# Fitting a minibinder to a DNA repair methyltransferase

A glutamate projects from a short, alanine-rich helix on our target, the methylated-DNA--[protein]-cysteine S-methyltransferase of Exiguobacterium. Against this helix sits a 73-residue minibinder.

Target sequence: MELYFTKLEWEHHCFPIASTPDGLCYVGAFDEPSELFEDWKRKYLPRAEVLIDDSRINPYREQLLGYLQGEQTAFTLPLHPIGTPFQLDVWQALQAVPYGSTATYSEIAAAVARPRAIRAVGTAIGKNRLLLVIPCHRIVGKNGDLIGYWGGLNMKRRLLALEQEICPNSM

Starting binder: SKEDMKESIRIMVEAAKKRPPPNISPNFEKYMKMYGFSPPAINYIEELHEKAKRGEKITVEDLEKLLELAEKD

Folding the sequences together gives this model.
């Protein structure tokens, strides 16, 4: 299986993205150490061959940069999230949270029919490796508290602020 | 339990007033059957699942009707 890889640059940040032939499977955090993608690849796609192919990856690059620049609010290209059945169910529920909006962890737990499993849902949200496109940054605590984010709370705050600037009345 | 499933539906109704709801998870239908909800509620969740399979969006009104039927159990 091919794994098409590149790094994106935006406003002095650099972050990796990767796709399989089935879709985008990895969007890393701003300035993440290269070993994080390598460890993820070793764990989940150990036999995949990493390739550089701009024709395959550029459509995803364009949408991700458009999002970061405030020019796009939706992602339309295929995704290939890799995880357990429970993780995939949670990540699908995240995708329903609109741009410029937030949802609580308990609302996501309800959406997957596991209303008492808030901690397990929070863990699954934290395992998302498709940052930006699977919007785990939009999930907040009951009072709006930022509980966690794989890319760090500074990145989470920045993404929420970007979306609020573009859609100031959506909350 | 039945009460947990009712609470999950109540939360989804309130969330759907703020944003479009996601499609009904197959886990909902499975657990409602497991906990012995009555035929009106089971038939309706199955109908909503088929609606989602056709590509039609689930609405707040759909979830409110599901809650109404589930609350009778």
């Amino acid at each position: 299986m091919e794994l098409y890889f590149t790094k994106l640059e935006w406003e002095h940040h650099c972050f990796p993205i990767a796709s399989t032939p089935d879709g985008l499977c990895y969007v890393g955090a701003f300035d993440e150490p290269s070993e994080l993608f390598e460890d993820w690849k070793r764990k989940y796609l150990p036999r995949a061959e990493v390739l550089i192919d701009d024709s395959r990856i550029n459509p995803y690059r364009e949408q991700l940069l458009g999002y970061l620049q405030g020019e796009q609010t939706a992602f339309t290209l295929p995704l290939h999230p890799i995880g357990t059945p429970f993780q995939l169910d949670v990540w699908q529920a995240l995708q329903a949270v609109p741009y410029g909006s937030t949802a609580t962890y308990s609302e996501i737990a309800a959406a997957v029919a596991r209303p008492r499993a808030i901690r397990a849902v929070g863990t699954a949200i934290g395992k998302n490796r498709l940052l930006l496109v699977i919007p785990c940054h939009r999930i907040v605590g009951k009072n709006g508290d930022l509980i966690g984010y794989w890319g760090g709370l500074n990145m989470k705050r920045r993404l929420l602020a970007l979306e609020q600037e573009i859609c100031p009345n959506s909350m | 339990s039945k009460e947990d499933m009712k609470e999950s539906i109540r939360i989804m109704v309130e969330a759907a007033k703020k944003r479009p709801p996601p499609n009904i998870s197959p886990n909902f239908e499975k657990y409602m059957k497991m906990y012995g909800f009555s035929p009106p509620a089971i038939n309706y969740i199955e109908e909503l699942h088929e609606k989602a399979k056709r590509g039609e969006k689930i609405t707040v009104e759909d979830l409110e009707k599901l809650l109404e039927l589930a609350e009778k159990d």

Every structure and outcome here comes from computational prediction, and no binding has been measured.

At the start, the binder's first helix runs past that glutamate, target Glu107, and over target Ala110 and Pro115. The following loop and second helix reach target Asp89, Ala96, Ala111 and Ala113. We compare each mutant with the reference, the best design so far.

## 1. What happens if we change binder Asp4 to Glu?

Predicted binding is about the same, and Asp4 stays. In the first helix, the aspartate touches target Pro115 and forms a salt bridge with Arg116. The longer glutamate keeps the proline contact but loses the bridge. Binder Glu7 pairs with the arginine instead, which may compensate.

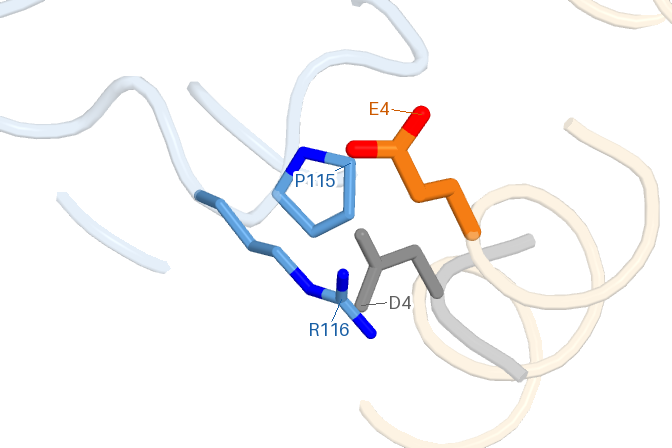
Binder Asp4 to Glu beside target Pro115 and Arg116, with the old side chain gray, the new one orange and target residues blue. Only one of the repeated predictions is pictured each time, with dashes for its possible hydrogen bonds; the description keeps to bonds found in a majority of the models.

## 2. What about Ile11 to Glu, Lys18 to Arg and Arg19 to Phe?

This mutant is predicted to bind far worse. In the reference's first helix, Ile11 rests against target Glu107 and Ala110, while binder Lys18 and Arg19 form salt bridges with that glutamate. The mutant cannot be placed reliably. Adding a negative charge and removing a positive one beside an acid is a plausible cause, though we cannot separate the mutations.

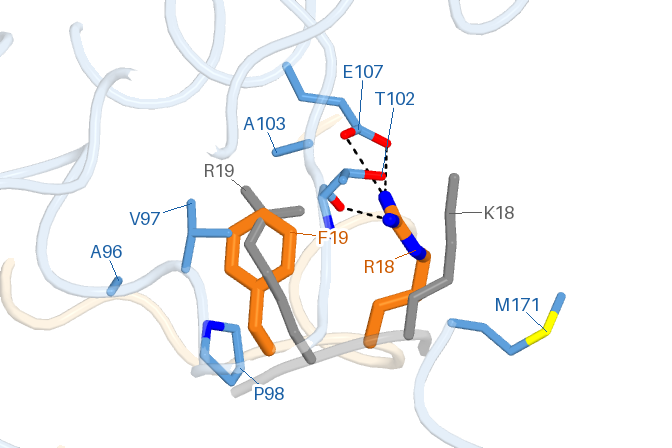
Binder Arg19 to Phe and Lys18 to Arg, with target residues including Pro98, Thr102 and Glu107.

## 3. How do Ser8 to Met, Arg19 to Leu and Tyr31 to His fare?

Predicted binding is far worse, with no dependable arrangement of the complex. Binder Ser8, in the first helix, nestles against target Ala110 and Pro115 and hydrogen-bonds to the alanine's backbone, so methionine may be too large. Leucine cannot replace the salt bridge of binder Arg19, and the histidine's share is unknown.

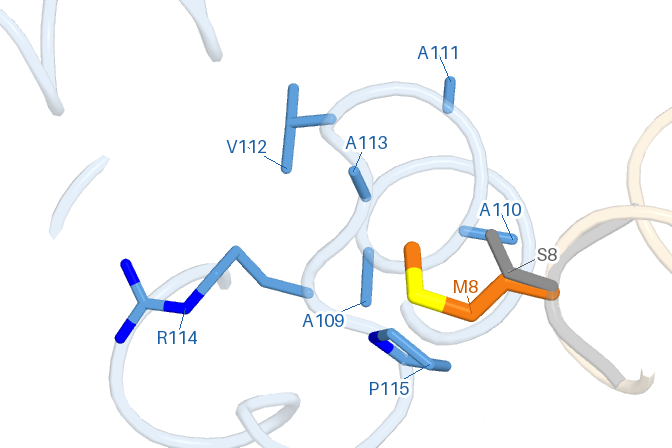
Binder Ser8 to Met, laid onto the reference pose near target Ala110 and Pro115.

## 4. What does Tyr31 to Ile do alone?

The mutant is expected to bind worse. Binder Tyr31, in the second helix, only grazes target Ala113, yet with isoleucine the binder's placement becomes uncertain. So slight a contact does not explain the loss.

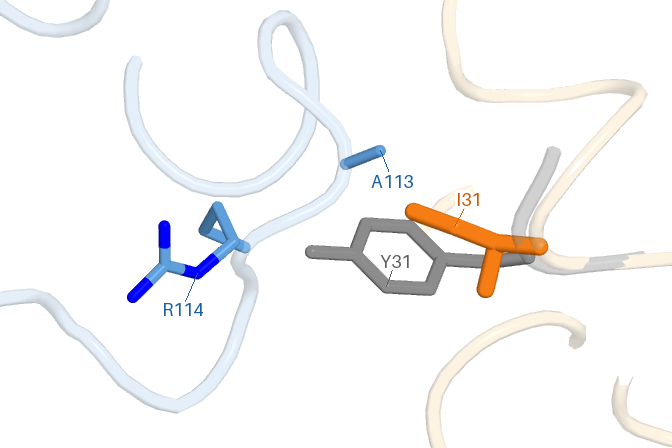
Binder Tyr31 to Ile, overlaid on the reference pose beside target Ala113 and Arg114.

## 5. What follows from Pro20 to Tyr?

It is predicted to bind better and becomes the reference. The proline, in the loop after the binder's first helix, scarcely reaches target Pro98, whereas tyrosine lies against both Val97 and Pro98. Its broad ring probably covers nonpolar surface that proline leaves exposed.

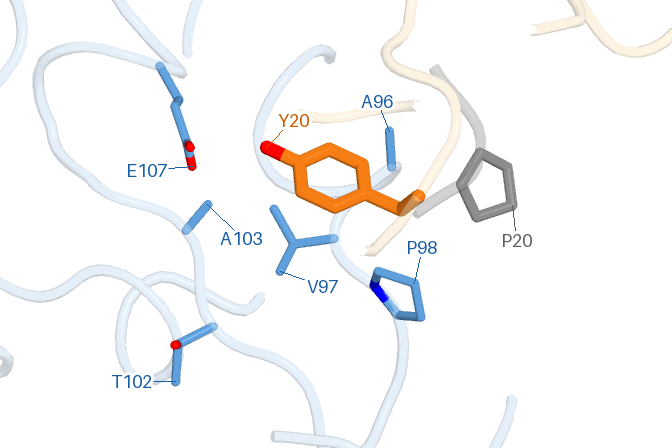
Binder Pro20 to Tyr, with target residues including Val97, Pro98 and Thr102.

## 6. Where do Ser8 to Ala, Ala15 to Met and Asn27 to Leu take us?

Predicted binding hardly changes, so the reference stands. Alanine keeps the serine's contacts with target Ala110 and Pro115, and this reference has no Ser8 hydrogen bond to lose. Methionine, in the first helix, touches target Glu107 as the alanine it replaces does. In the second helix, leucine trades a hydrogen bond to target Asp89 for contact with Asp89 and Val112, perhaps an even exchange.

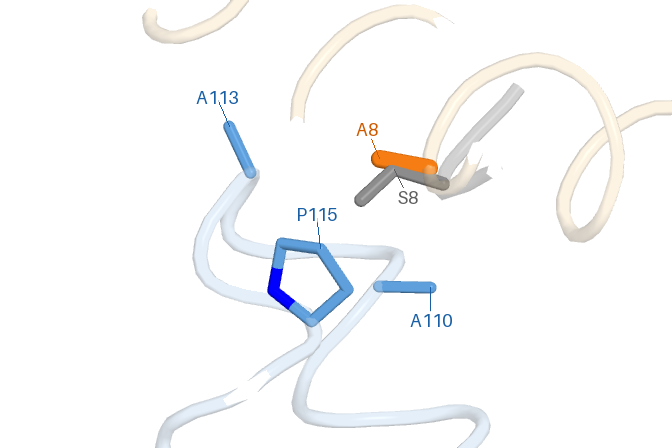
Binder Ser8 to Ala among target Ala110, Ala113 and Pro115.

## 7. And Ser8 to Asn?

Binding is predicted to be far worse. Serine fits against target Ala110 and Pro115, but the asparagine mutant has no trustworthy docked position. Since alanine is tolerated in the previous mutant, size seems to matter more here than polarity.

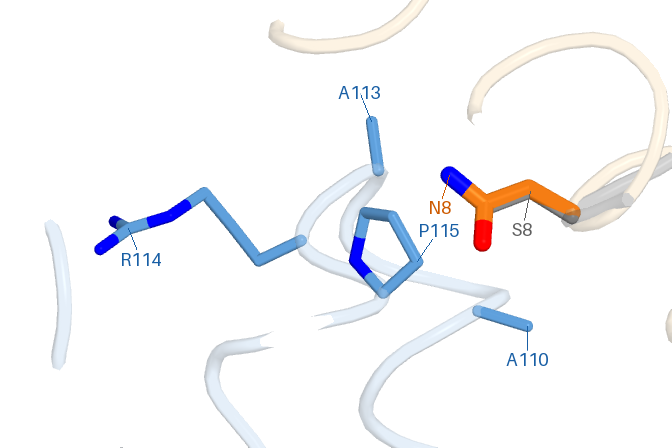
Binder Ser8 to Asn near target Ala110, Ala113, Arg114 and Pro115.

## 8. What comes of Ser8 to Asp, Ala15 to Tyr and Asn27 to His?

The combination is predicted to bind far worse. The original residues meet target Ala110 and Pro115, Glu107, and Asp89, respectively, but the new contacts cannot be read with confidence. Aspartate may crowd the serine's site and put a negative charge near a backbone oxygen, although either other mutation could contribute.

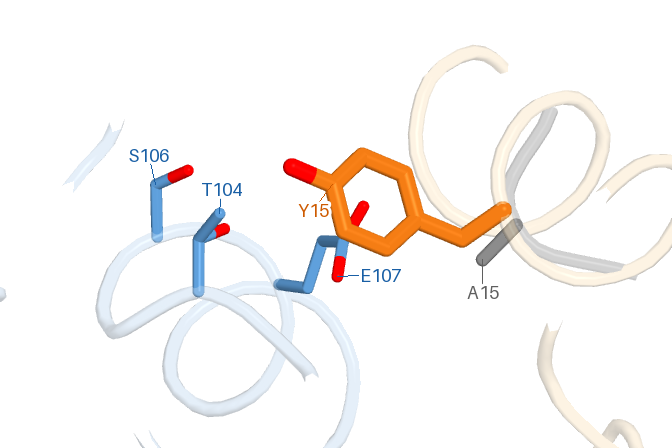
Binder Ala15 to Tyr, superimposed on the reference pose by target Thr104, Ser106 and Glu107.

## 9. Suppose we combine Asp4 to Glu, Arg19 to Asn and Asn27 to Tyr?

The computed result is far worse binding, with the binder's position unresolved. The first mutation is neutral alone in an earlier background, so suspicion falls on the others. Binder Arg19 here pairs with target Glu107 and hydrogen-bonds to the Thr102 backbone, and asparagine lacks its charge and reach. Tyrosine may also disrupt the hydrogen bond to target Asp89.

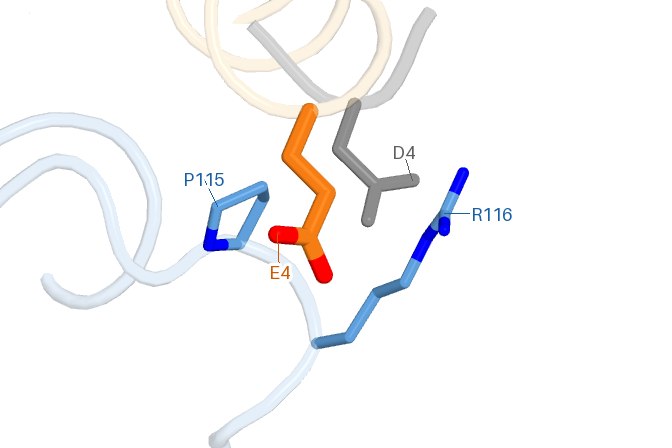
Binder Asp4 to Glu next to target Pro115 and Arg116.

## 10. What is the effect of Phe28 to Tyr?

The mutant is predicted to bind worse, and its docking is uncertain. Binder Phe28, in the second helix, leans on target Ala111 and Ala113. Their methyl groups offer a hydroxyl no partner, so burying one there may be costly.

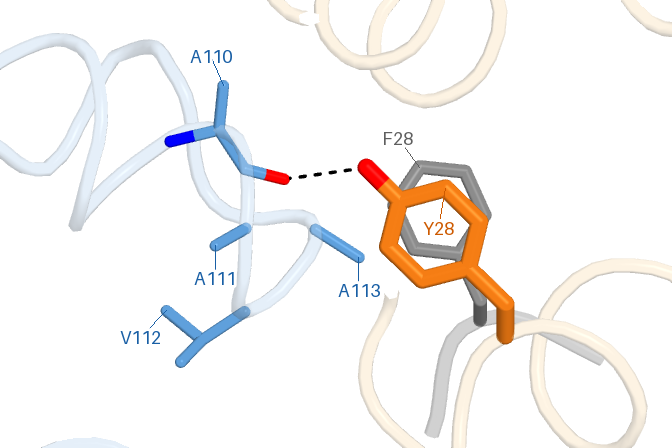
Binder Phe28 to Tyr alongside target Ala110 through Ala113.

## 11. How about Phe28 to Val?

Predicted binding is far worse than the reference's, and no reliable complex emerges. Valine is nonpolar, but probably too short to span target Ala111 and Ala113. Together, the two substitutions suggest that this spot favors a side chain both large and nonpolar.

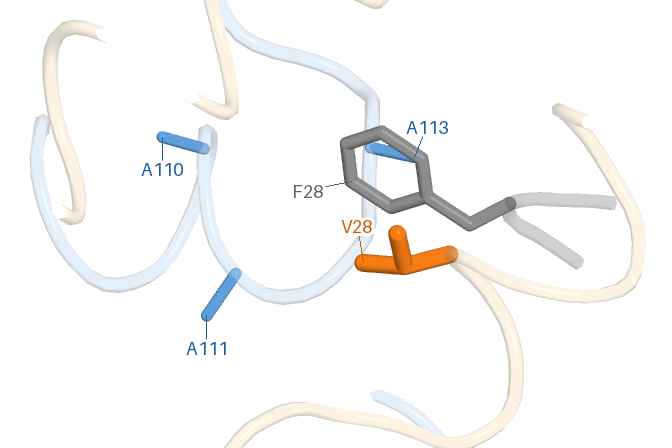
Binder Phe28 to Val with target Ala110, Ala111 and Ala113.

## 12. What should we expect from Ile11 to Arg?

This one is modelled as binding worse. Isoleucine contacts target Glu107 and Ala110. Arginine keeps Ala110, loses Glu107, touches Pro115, and hydrogen-bonds to the target's Ser106 side chain and the backbones of Ser106 and Pro115. Those new bonds may not repay the cost of stripping water from a charged group and giving up the isoleucine's fit.

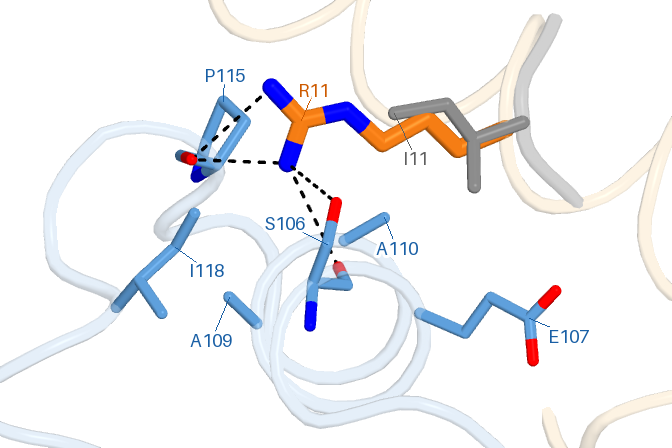
Binder Ile11 to Arg, with target residues including Ser106, Glu107, Ala110 and Pro115.

## 13. What happens with Ser8 to Tyr, Ser25 to Val and Tyr31 to Leu?

Far worse binding is predicted, without a credible placement. Tyrosine probably overfills the space by target Ala110 and Pro115. Binder Ser25, in the loop, hydrogen-bonds to target Asp89 and, backbone to backbone, to Ala111, and valine lacks its hydroxyl. Binder Tyr31 rests on target Ala113 in this reference, so all three mutations may cost something.

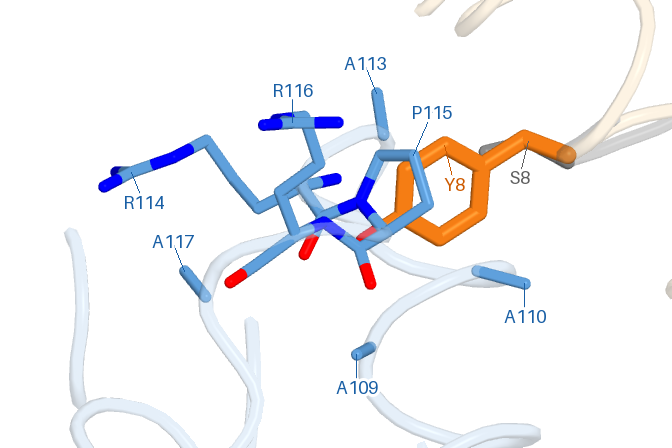
Binder Ser8 to Tyr, laid onto the reference pose near target Ala110, Ala113 and Pro115.

## 14. Where does Pro22 to Leu lead?

The mutant is predicted to bind far better, and we carry it forward. This loop proline has no lasting contact in the reference, while leucine settles against target Glu107 and Ala111. Binder Ser8 also regains its hydrogen bond to the target's Ala110 backbone, and binder Tyr20 adds contact with target Ser101 and a hydrogen bond to the Thr102 backbone. Leucine plausibly fills a gap while freeing the loop from proline's rigid geometry.

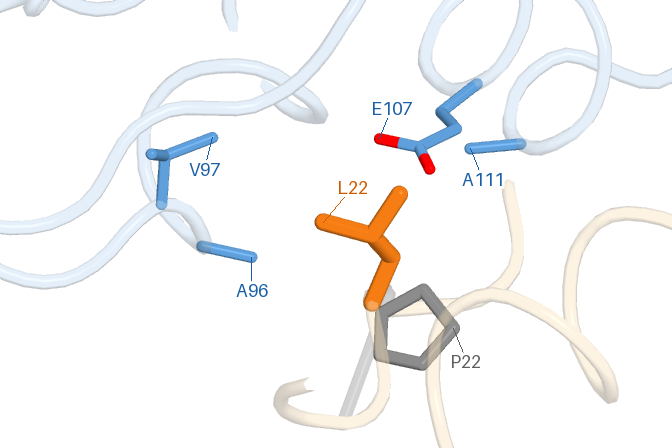
Binder Pro22 to Leu among target Ala96, Val97, Glu107 and Ala111.

## 15. What do Arg19 to Lys, Asn23 to Met and Asn27 to Arg do together?

They leave predicted binding about level and are not kept. Lysine preserves the salt bridge with target Glu107 and adds a hydrogen bond to the Thr102 backbone. Methionine extends the loop's contact from target Ala96 to Gln92. Where binder Asn27 now only brushes target Asp89, arginine forms a salt bridge with it and touches target Phe86 and Val112. However, it nears the positive target Arg114, and binder Ser25 loses its bond to target Asp89, so gains and losses may cancel.

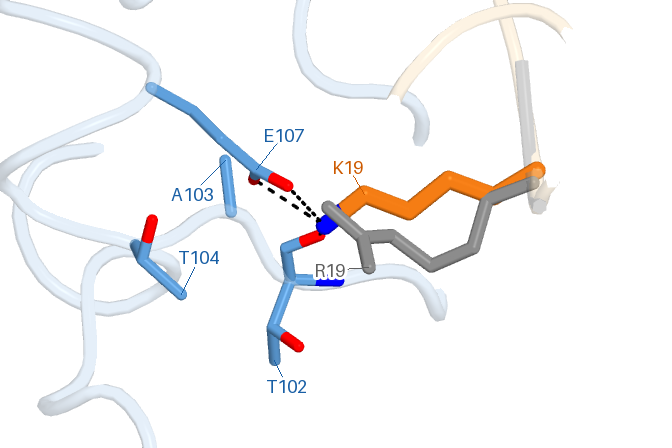
Binder Arg19 to Lys by target Thr102, Ala103, Thr104 and Glu107.

## 16. What of Met32 to Phe, His49 to Asn and Glu50 to Lys?

Better binding is predicted, and all three enter the reference. Position 32 lies in the binder's second helix and the others in its third, and none makes sustained target contact before or after. Binder Leu22 does gain contact with target Ala96. An indirect adjustment of the fold is possible, but the contacts identify neither the mechanism nor the responsible mutation.

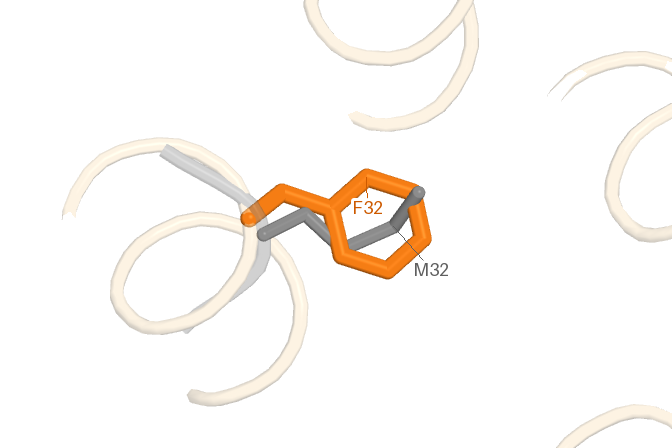
Binder Met32 to Phe, with no target residue close enough to draw.

## 17. How does Met12 to Tyr compare?

It is predicted to bind far worse and is set aside. From the first helix, either side chain touches target Ala110 and Ala111, but with tyrosine the binder shifts. Binder Lys30 gains a salt bridge with target Asp89, while binder Tyr31 hydrogen-bonds to that aspartate and touches target Val112. Meanwhile, binder Met5, Ser8 and Tyr20 lose their respective contacts with target Ala113, Pro115 and Val97. The rigid ring may pry open a fit that flexible methionine allows.

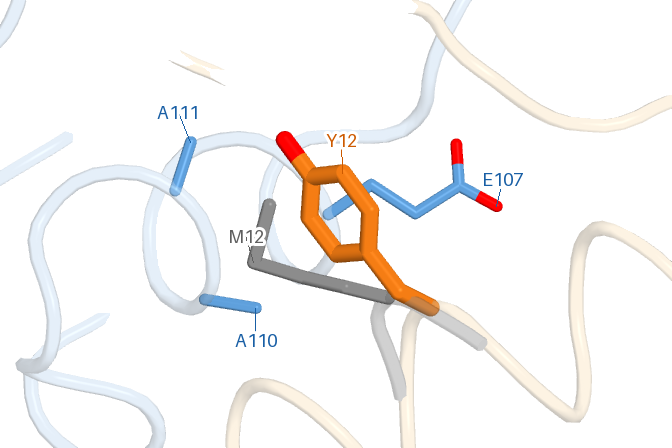
Binder Met12 to Tyr facing target Glu107, Ala110 and Ala111.

## What does this target want from a binder?

The best design overall is mutant 16, predicted to bind far better than the start, with a confidently modelled interface. It carries Pro20 to Tyr, Pro22 to Leu, Met32 to Phe, His49 to Asn and Glu50 to Lys.

Final binder: SKEDMKESIRIMVEAAKKRYPLNISPNFEKYFKMYGFSPPAINYIEELNKKAKRGEKITVEDLEKLLELAEKD

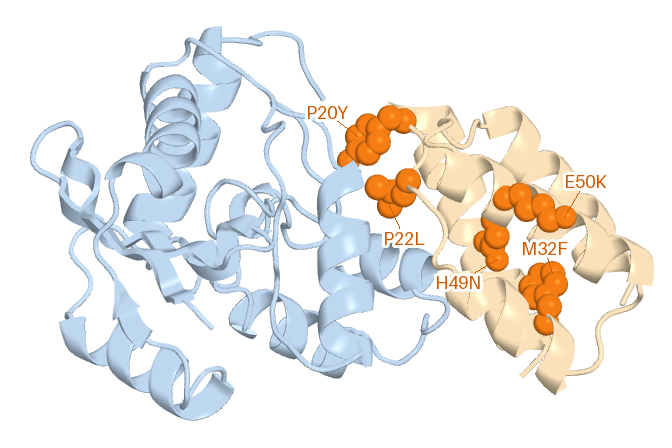
The final complex, with the target pale blue, the binder pale orange and side chains that differ from the start as orange spheres.

The predictions favor a close, largely nonpolar fit around target Ala110, Ala111 and Ala113. On the binder, that means a very small residue at position 8, isoleucine at 11, flexible methionine at 12, phenylalanine at 28 and tyrosine at 31. In the loop, they favor an aromatic ring at 20 over target Val97 and Pro98, and leucine at 22 against target Ala96, Glu107 and Ala111.

Polar partners border this patch: a positive residue at binder position 19 for target Glu107, an acid at or near position 4 for target Arg116, and hydrogen-bond donors at 25 and 27 for target Asp89, with 27 appearing adaptable.

The predictions argue against enlarging binder position 8, charging 11, putting tyrosine at 12 or 28, or replacing the rings at 28 and 31 with short branched chains. Every mutant that removes the positive charge at 19 also fares poorly, though always alongside other mutations. Extra hydrogen bonds and salt bridges bring no predicted gain in the mutants that give up existing contacts to make them.